The target is a phage tail assembly chaperone (TAC) from the Terrabacteria group, possibly a single domain of the full protein. Its sequence is: MINDIRPKTITINLDRERHLKFDLNAFAELEEIYGDFETAMNEMTKGSIKAVRAILWAGLVHEDDSLTIKQVGSMTDMSNISYVVETISKAISEAMPKVDEKNA

The site spans a helical face of TAC and the segment leading to its C terminus. The starting design is an 86-residue helical minibinder with the sequence: SPDEARYRRQRLYAMRRYANIGEAVIKVLNREDDADRLIELFSALTASLRALRKAGDKSPAERERLFRKVLRDAEATEREVERLEQ

Backbone model:
Amino acid sequence: MINDIRPKTITINLDRERHLKFDLNAFAELEEIYGDFETAMNEMTKGSIKAVRAILWAGLVHEDDSLTIKQVGSMTDMSNISYVVETISKAISEAMPKVDEKNA
Amino acid sequence: SPDEARYRRQRLYAMRRYANIGEAVIKVLNREDDADRLIELFSALTASLRALRKAGDKSPAERERLFRKVLRDAEATEREVERLEQ
């Protein structure tokens, strides 16, 4: 297992097969909308549809920069929302660098 | 400086652990109807992480206090996830 985990894509099936990537640009977009990433994440856990769309969009824009948050929202509905939130949360978790820090 | 290097490592570690916990929280919330305590715990963790990440102008001692708070909130959230996963 490689110790240095770089952002990689996670497949998400929406209107077609797409690839999520949460790089520095994605986090910057979320920071602009919510002030910080953890606020966006917390709003998603509380069921905020606005947060789900924004986070999903931020993860897709690297592959298709013509997408709007409204267009991304049209790719989700009640039948796939649980799949969507789980998949983006996995992609975000995979995007974090592995830090092998012992506890102080 | 050693204090600044430590603070950067603490923030990176806290961010990584937060994202891992967030994924676990989402999985539980997708399966459980009554998880109000988990939502409250994750909100507290969110607040403590936010405070740590904004502590660039704080003393090393205050940064340590904030980091320990993140660790406590993370552990509390993880324990509730484990309880709900049975």

All structures and effects on binding described here are computed by a structure prediction model, and none is measured in the laboratory.

The binder's first helix runs along target S82 to E101 and also meets F37, M41 and T45, while its second helix faces target D36 to T45. Substitutions are always in the binder. Each variant is built on and compared with the template, the leading design at that point, which is initially the starting design.

Y13H/M15Y/N20L/I26Q is expected to reduce affinity sharply. The model cannot place this variant reliably, so only the old contacts can be read. In the template, Y13 rests against target V99 and E101, M15 meets target F37, N20 hydrogen-bonds to target S93, and I26 lies among target T45, V85, E86 and S89. Polar glutamine may fit poorly where isoleucine supplies a nonpolar surface, and leucine cannot make the side-chain hydrogen bond of N20, but the individual effects are inseparable.

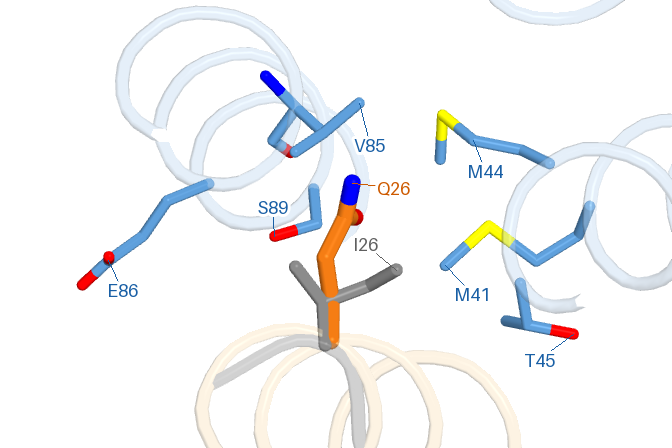
I26Q near target T45, V85, E86 and S89, with the variant overlaid on the template's pose, the old side chain in gray, the new one in orange and target residues in blue. Each close-up shows one of several predicted models, with close polar atoms joined by dashes; the description keeps to bonds found in a majority of the models.

With R9N/Y13F/G22V/R50Y, predicted affinity decreases steeply, and again no dependable complex emerges. R9 has no lasting contact to lose. Y13F removes a hydroxyl beside target E101, G22V adds bulk where the binder just grazes target M41, and R50Y removes the charge that pairs with target D36. Crowding or the lost salt bridge could each contribute.

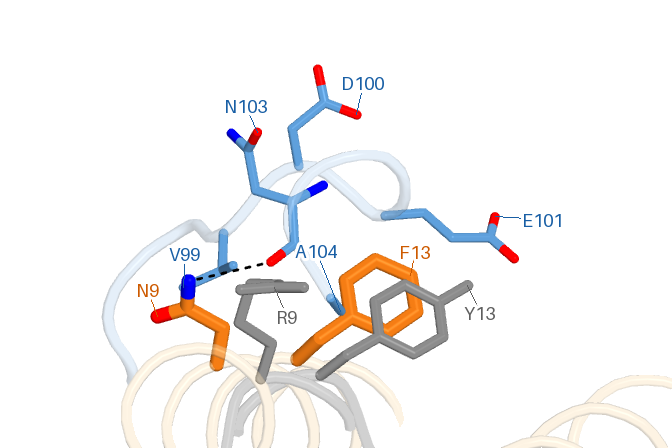
Y13F and R9N beside target V99, D100, E101, N103 and A104.

R9S/Y13E/M15Q/L49N is far less likely to bind, by the model, and its position on the target is uncertain. Y13E swaps an aromatic ring for an acid next to target E101, which may be repulsive. M15Q and L49N put amides where nonpolar side chains meet target F37 and E38, respectively. No single substitution can be held responsible.

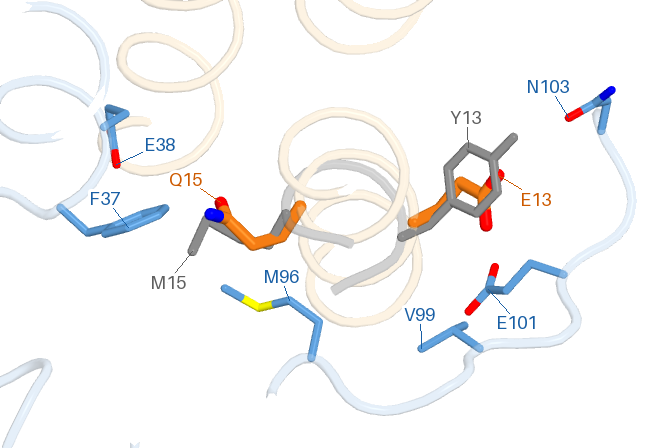
M15Q and Y13E, overlaid on the template's pose, near target F37, E38, M96, V99 and E101.

R9N alone comes out ahead in the prediction. Whereas arginine has no consistent partner, asparagine hydrogen-bonds to the backbone of target N103 and lies against N103 and A104. Binder R6 and Q10 also gain contact with target A104, R6 through a hydrogen bond to its backbone. The short amide appears to help seat the target's C terminus along the first helix. This variant becomes the template.

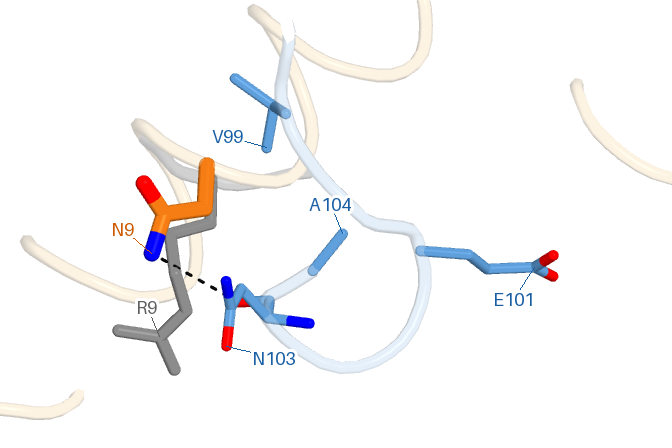
R9N beside target V99, E101, N103 and A104.

Y18F leaves predicted affinity essentially unchanged. Phenylalanine keeps the ring's contacts with target F37, E38 and M41 but gives up the hydrogen bond to the E38 backbone. The hydroxyl therefore seems dispensable. The template keeps Y18.

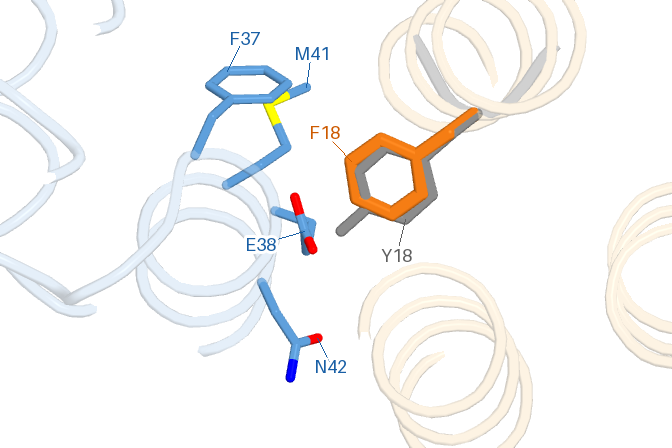
Y18F among target F37, E38, M41 and N42.

Q10S/L12Y/Y13K/K27N falls far behind in the prediction. In the template, Y13 now lies along target V99, D100, E101 and A104 and hydrogen-bonds to E101. Lysine holds none of these contacts, despite a charge that complements the two acids. S10 loses target A104, Y12 trades target V99 for a glancing contact with P97, and N27 scarcely reaches target E86. The hydrogen bonds from binder R6 and N9 also disappear. Release of the target's C terminus plausibly outweighs a new hydrogen bond from binder N30 to target E86.

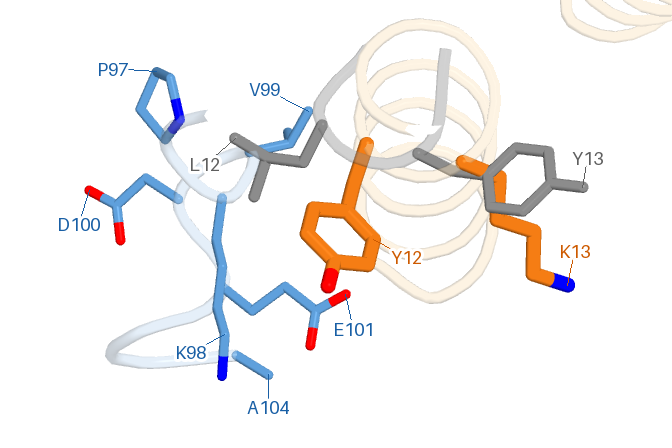
Y13K and L12Y alongside target P97 to E101 and A104.

For E23H, the model predicts about the same affinity as for the template. Glutamate contacts target S89, K90 and S93 and hydrogen-bonds to S93. Histidine instead contacts E86, S89 and K90, with hydrogen bonds to S89 and the K90 backbone, while binder V25 loses target T45. One polar attachment to this helix apparently stands in for another. The substitution is not adopted here.

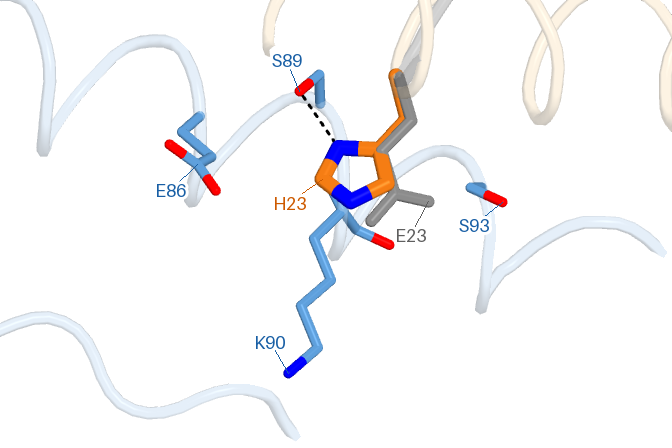
E23H facing target E86, S89, K90 and S93.

R6Q/R16Y/G22R/E23Q is expected to reduce affinity greatly, and the model finds no trustworthy arrangement for the pair. The substitutions replace the arginines that hydrogen-bond to the target backbone at A104 and M96, and alter the glutamate that bonds to target S93. G22R also introduces a long, charged side chain close to target M41, where space may be limited. Their separate contributions are unknown.

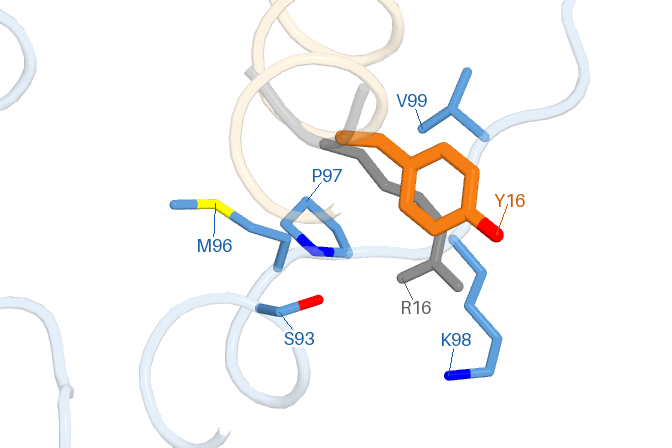
R16Y, overlaid on the template's pose, near target S93 and M96 to V99.

Predicted affinity decreases markedly with E23M. Methionine still touches target S89 and K90, but the hydrogen bond to S93 is gone. Binder A19, V25 and I26 lose contact with target M96, T45 and E86, respectively, and new hydrogen bonds from binder R16 and R50 do not compensate. Since histidine is tolerated, position 23 seems to need a hydrogen-bonding side chain more than a negative charge.

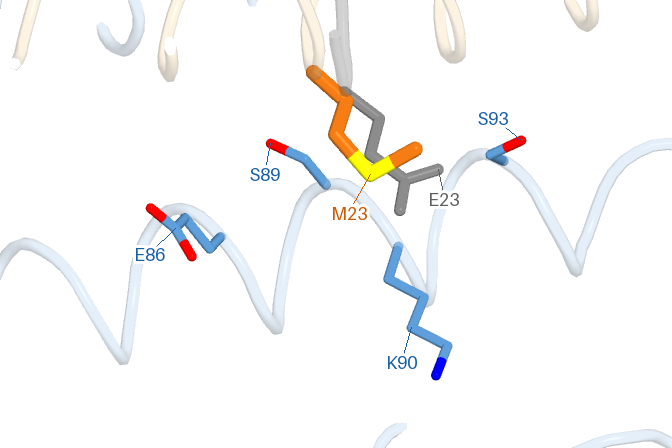
E23M facing target E86, S89, K90 and S93.

Q10E/Y13N/R16K/L71E is much less likely to bind, by the model. Of the tyrosine's contacts, N13 retains only target V99. K16 stays against target M96 and K98 but lacks the hydrogen bond to the M96 backbone. E10 loses target A104, and E71 loses the faint contact of leucine with target E101. The hydrogen bonds from binder R6 and N9 vanish too. A smaller residue at 13 and added negative charge near target D100 and E101 may both loosen the target's tail.

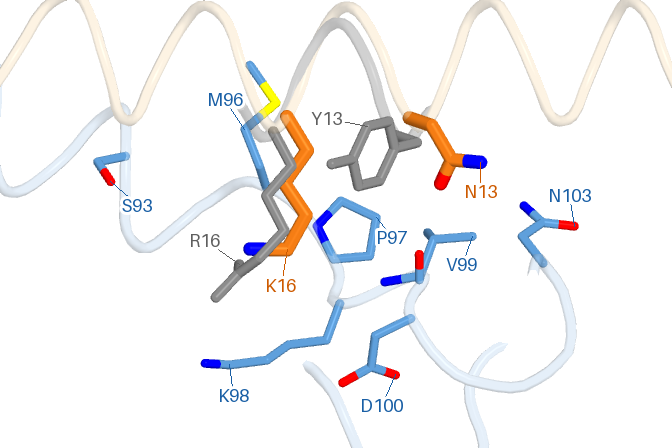
R16K and Y13N near target S93, M96 to D100 and N103.

Y13N/V25H/N30S/R53D comes out far behind in the prediction, with no reliable geometry to inspect. Besides removing the ring at 13, it enlarges V25 beside target T45 and shortens N30, which hydrogen-bonds to the backbone of target S82. R53D reverses the charge of a residue that forms salt bridges with target E31 and E38. Repulsion there is a reasonable explanation, though it is not tested in isolation.

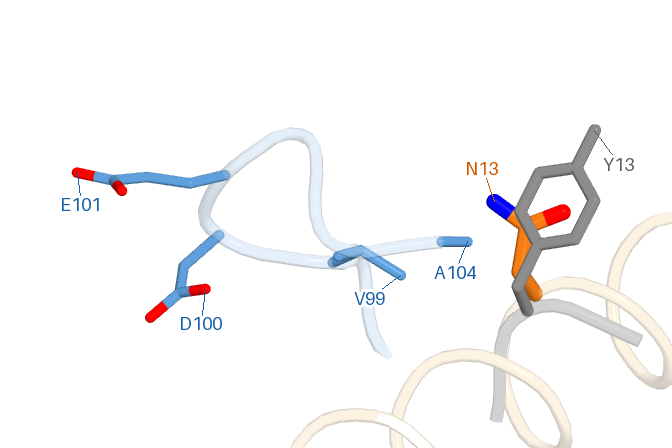
Y13N beside target V99, D100, E101 and A104.

R16Q/Y18F/N20E/E23H is expected to enhance affinity. Q16 keeps contact with target K98 and hydrogen-bonds to the backbone of V99 instead of M96. E20 only brushes target S93, giving up the hydrogen bond of N20. F18 and H23 make the same contacts as in their single variants, while binder N9 gains target V99 and binder V25 loses target T45. Because Y18F and E23H are each neutral alone, the gain may come from R16Q, N20E or the combination, and the contacts do not settle which. All four substitutions enter the template.

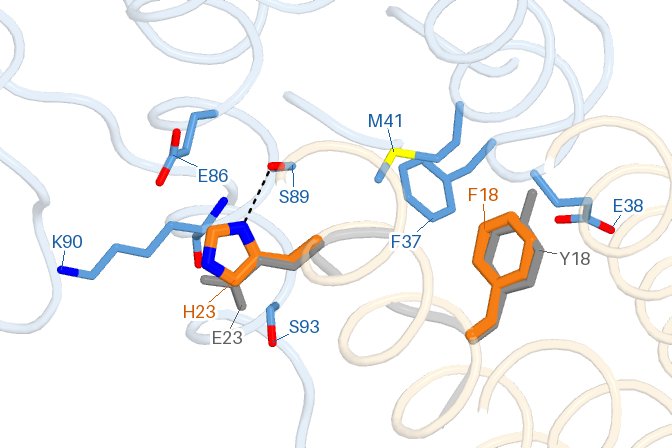
E23H near target E86, S89, K90 and S93, and Y18F near target F37, E38 and M41.

With F18L/N30D/F42Y/T46I, predicted affinity decreases by a wide margin. L18 and I46 keep the target partners of the residues they replace, and D30 still hydrogen-bonds to target S82, though no longer to its backbone. Y42 retains target T45 but loses M41 and N42. Binder M15, I26 and L29 also lose target M96, S89 and T45, respectively. The central packing appears to loosen, but the loss cannot be assigned to one substitution.

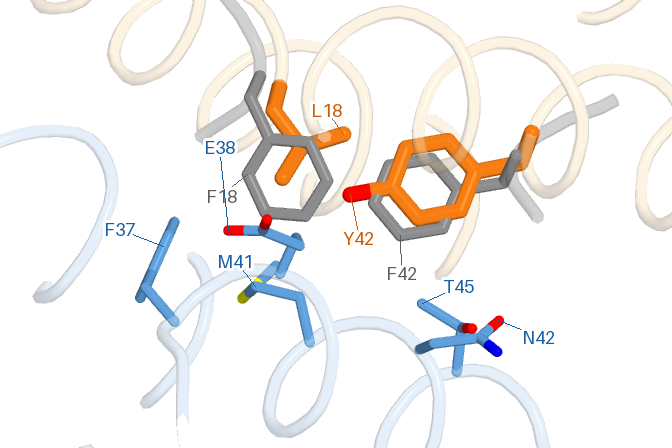
F18L and F42Y around target F37, E38, M41, N42 and T45.

R50Y on its own is less likely to bind, by the model. Arginine forms a salt bridge with target D36 and contacts E38, whereas tyrosine merely rests against D36. This acidic patch evidently suits a positive charge better than a neutral ring, so R50 stays.

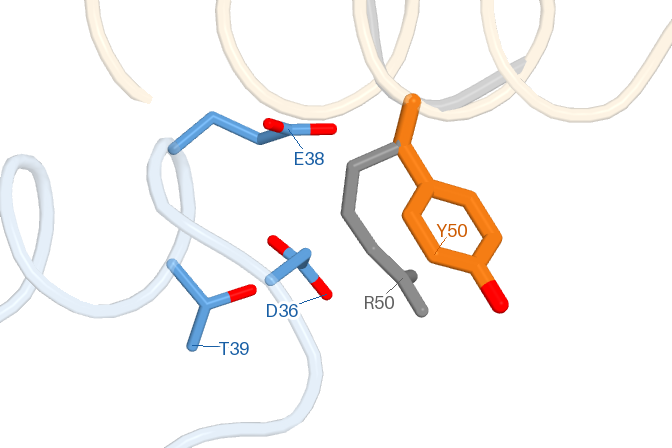
R50Y next to target D36, E38 and T39.

H23G is expected to reduce affinity severely. The histidine's hydrogen bonds to target S89 and the K90 backbone are lost, and glycine makes only marginal contact with target M41 and S89. Binder I26 also loses S89, although binder V25 regains target T45 and binder N30 bonds to target E86. As with methionine, the missing polar attachment is a likely cause, and glycine may additionally destabilize the helix.

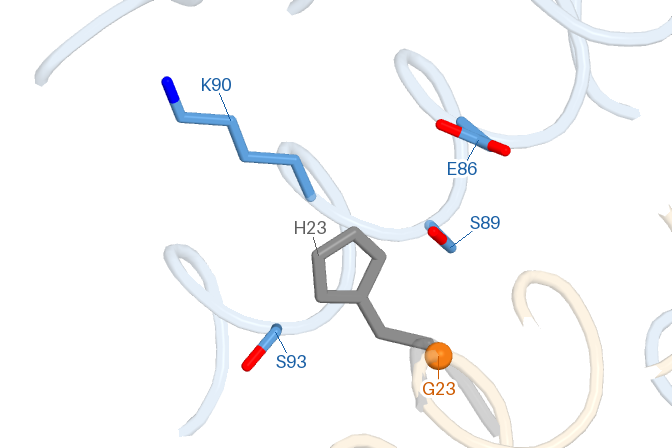
H23G facing target E86, S89, K90 and S93.

M15Q comes out behind in the prediction. Glutamine keeps the contacts of methionine with target F37 and M96 and adds a hydrogen bond to target E38. However, binder H23, I39 and R50 lose contact with target E86, K46 and E38, respectively. The cost of placing an amide against two hydrophobic side chains probably exceeds the value of the new bond.

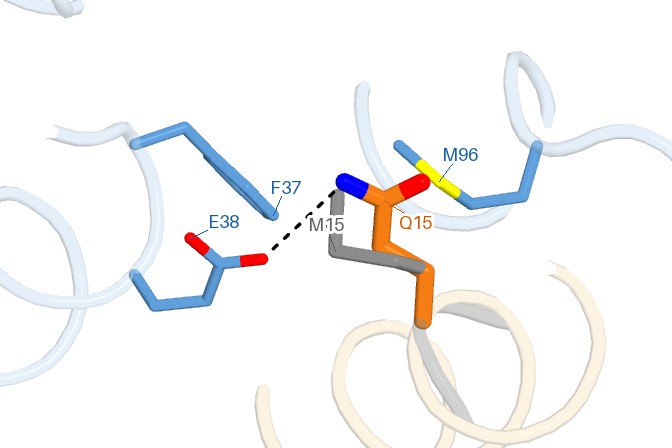
M15Q near target F37, E38 and M96.

The best design overall is R9N/R16Q/Y18F/N20E/E23H. It comes out ahead of the starting design in the prediction, and its interface is modelled with confidence. Its sequence is: SPDEARYRNQRLYAMQRFAEIGHAVIKVLNREDDADRLIELFSALTASLRALRKAGDKSPAERERLFRKVLRDAEATEREVERLEQ

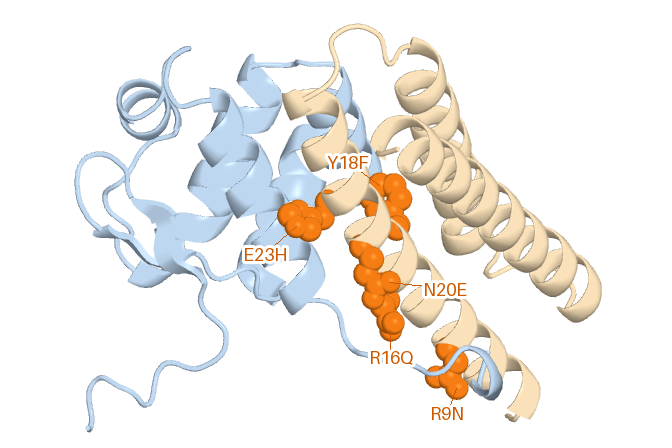
The final complex, with the target in pale blue, the binder in pale orange and the side chains that differ from the starting design as orange spheres.

Against this target, the predictions favor a long first helix that combines polar attachments with nonpolar packing. Single substitutions give the clearest guidance. Binder position 9 does better with asparagine, which bonds to the backbone of target N103, than with arginine. Position 15 prefers methionine to glutamine against target F37 and M96, and position 18 accepts either phenylalanine or tyrosine against target F37, E38 and M41. Position 23 calls for a side chain such as histidine or glutamate that hydrogen-bonds to the target helix around S89 and S93. On the second helix, arginine is favored at position 50, opposite target D36.

Other preferences rest on combined substitutions and are less certain. These are Y13 along target V99 to E101, Q16 at the target V99 backbone together with E20, I26 and F42 around target T45, N30 at target S82, and R53 between target E31 and E38. Every variant that replaces Y13 falls far behind in the prediction, though always in company with other changes. The predictions argue against methionine or glycine at 23, glutamine at 15 and tyrosine at 50 and, more tentatively, against bulk at 22 or added acids facing the target's acidic patches.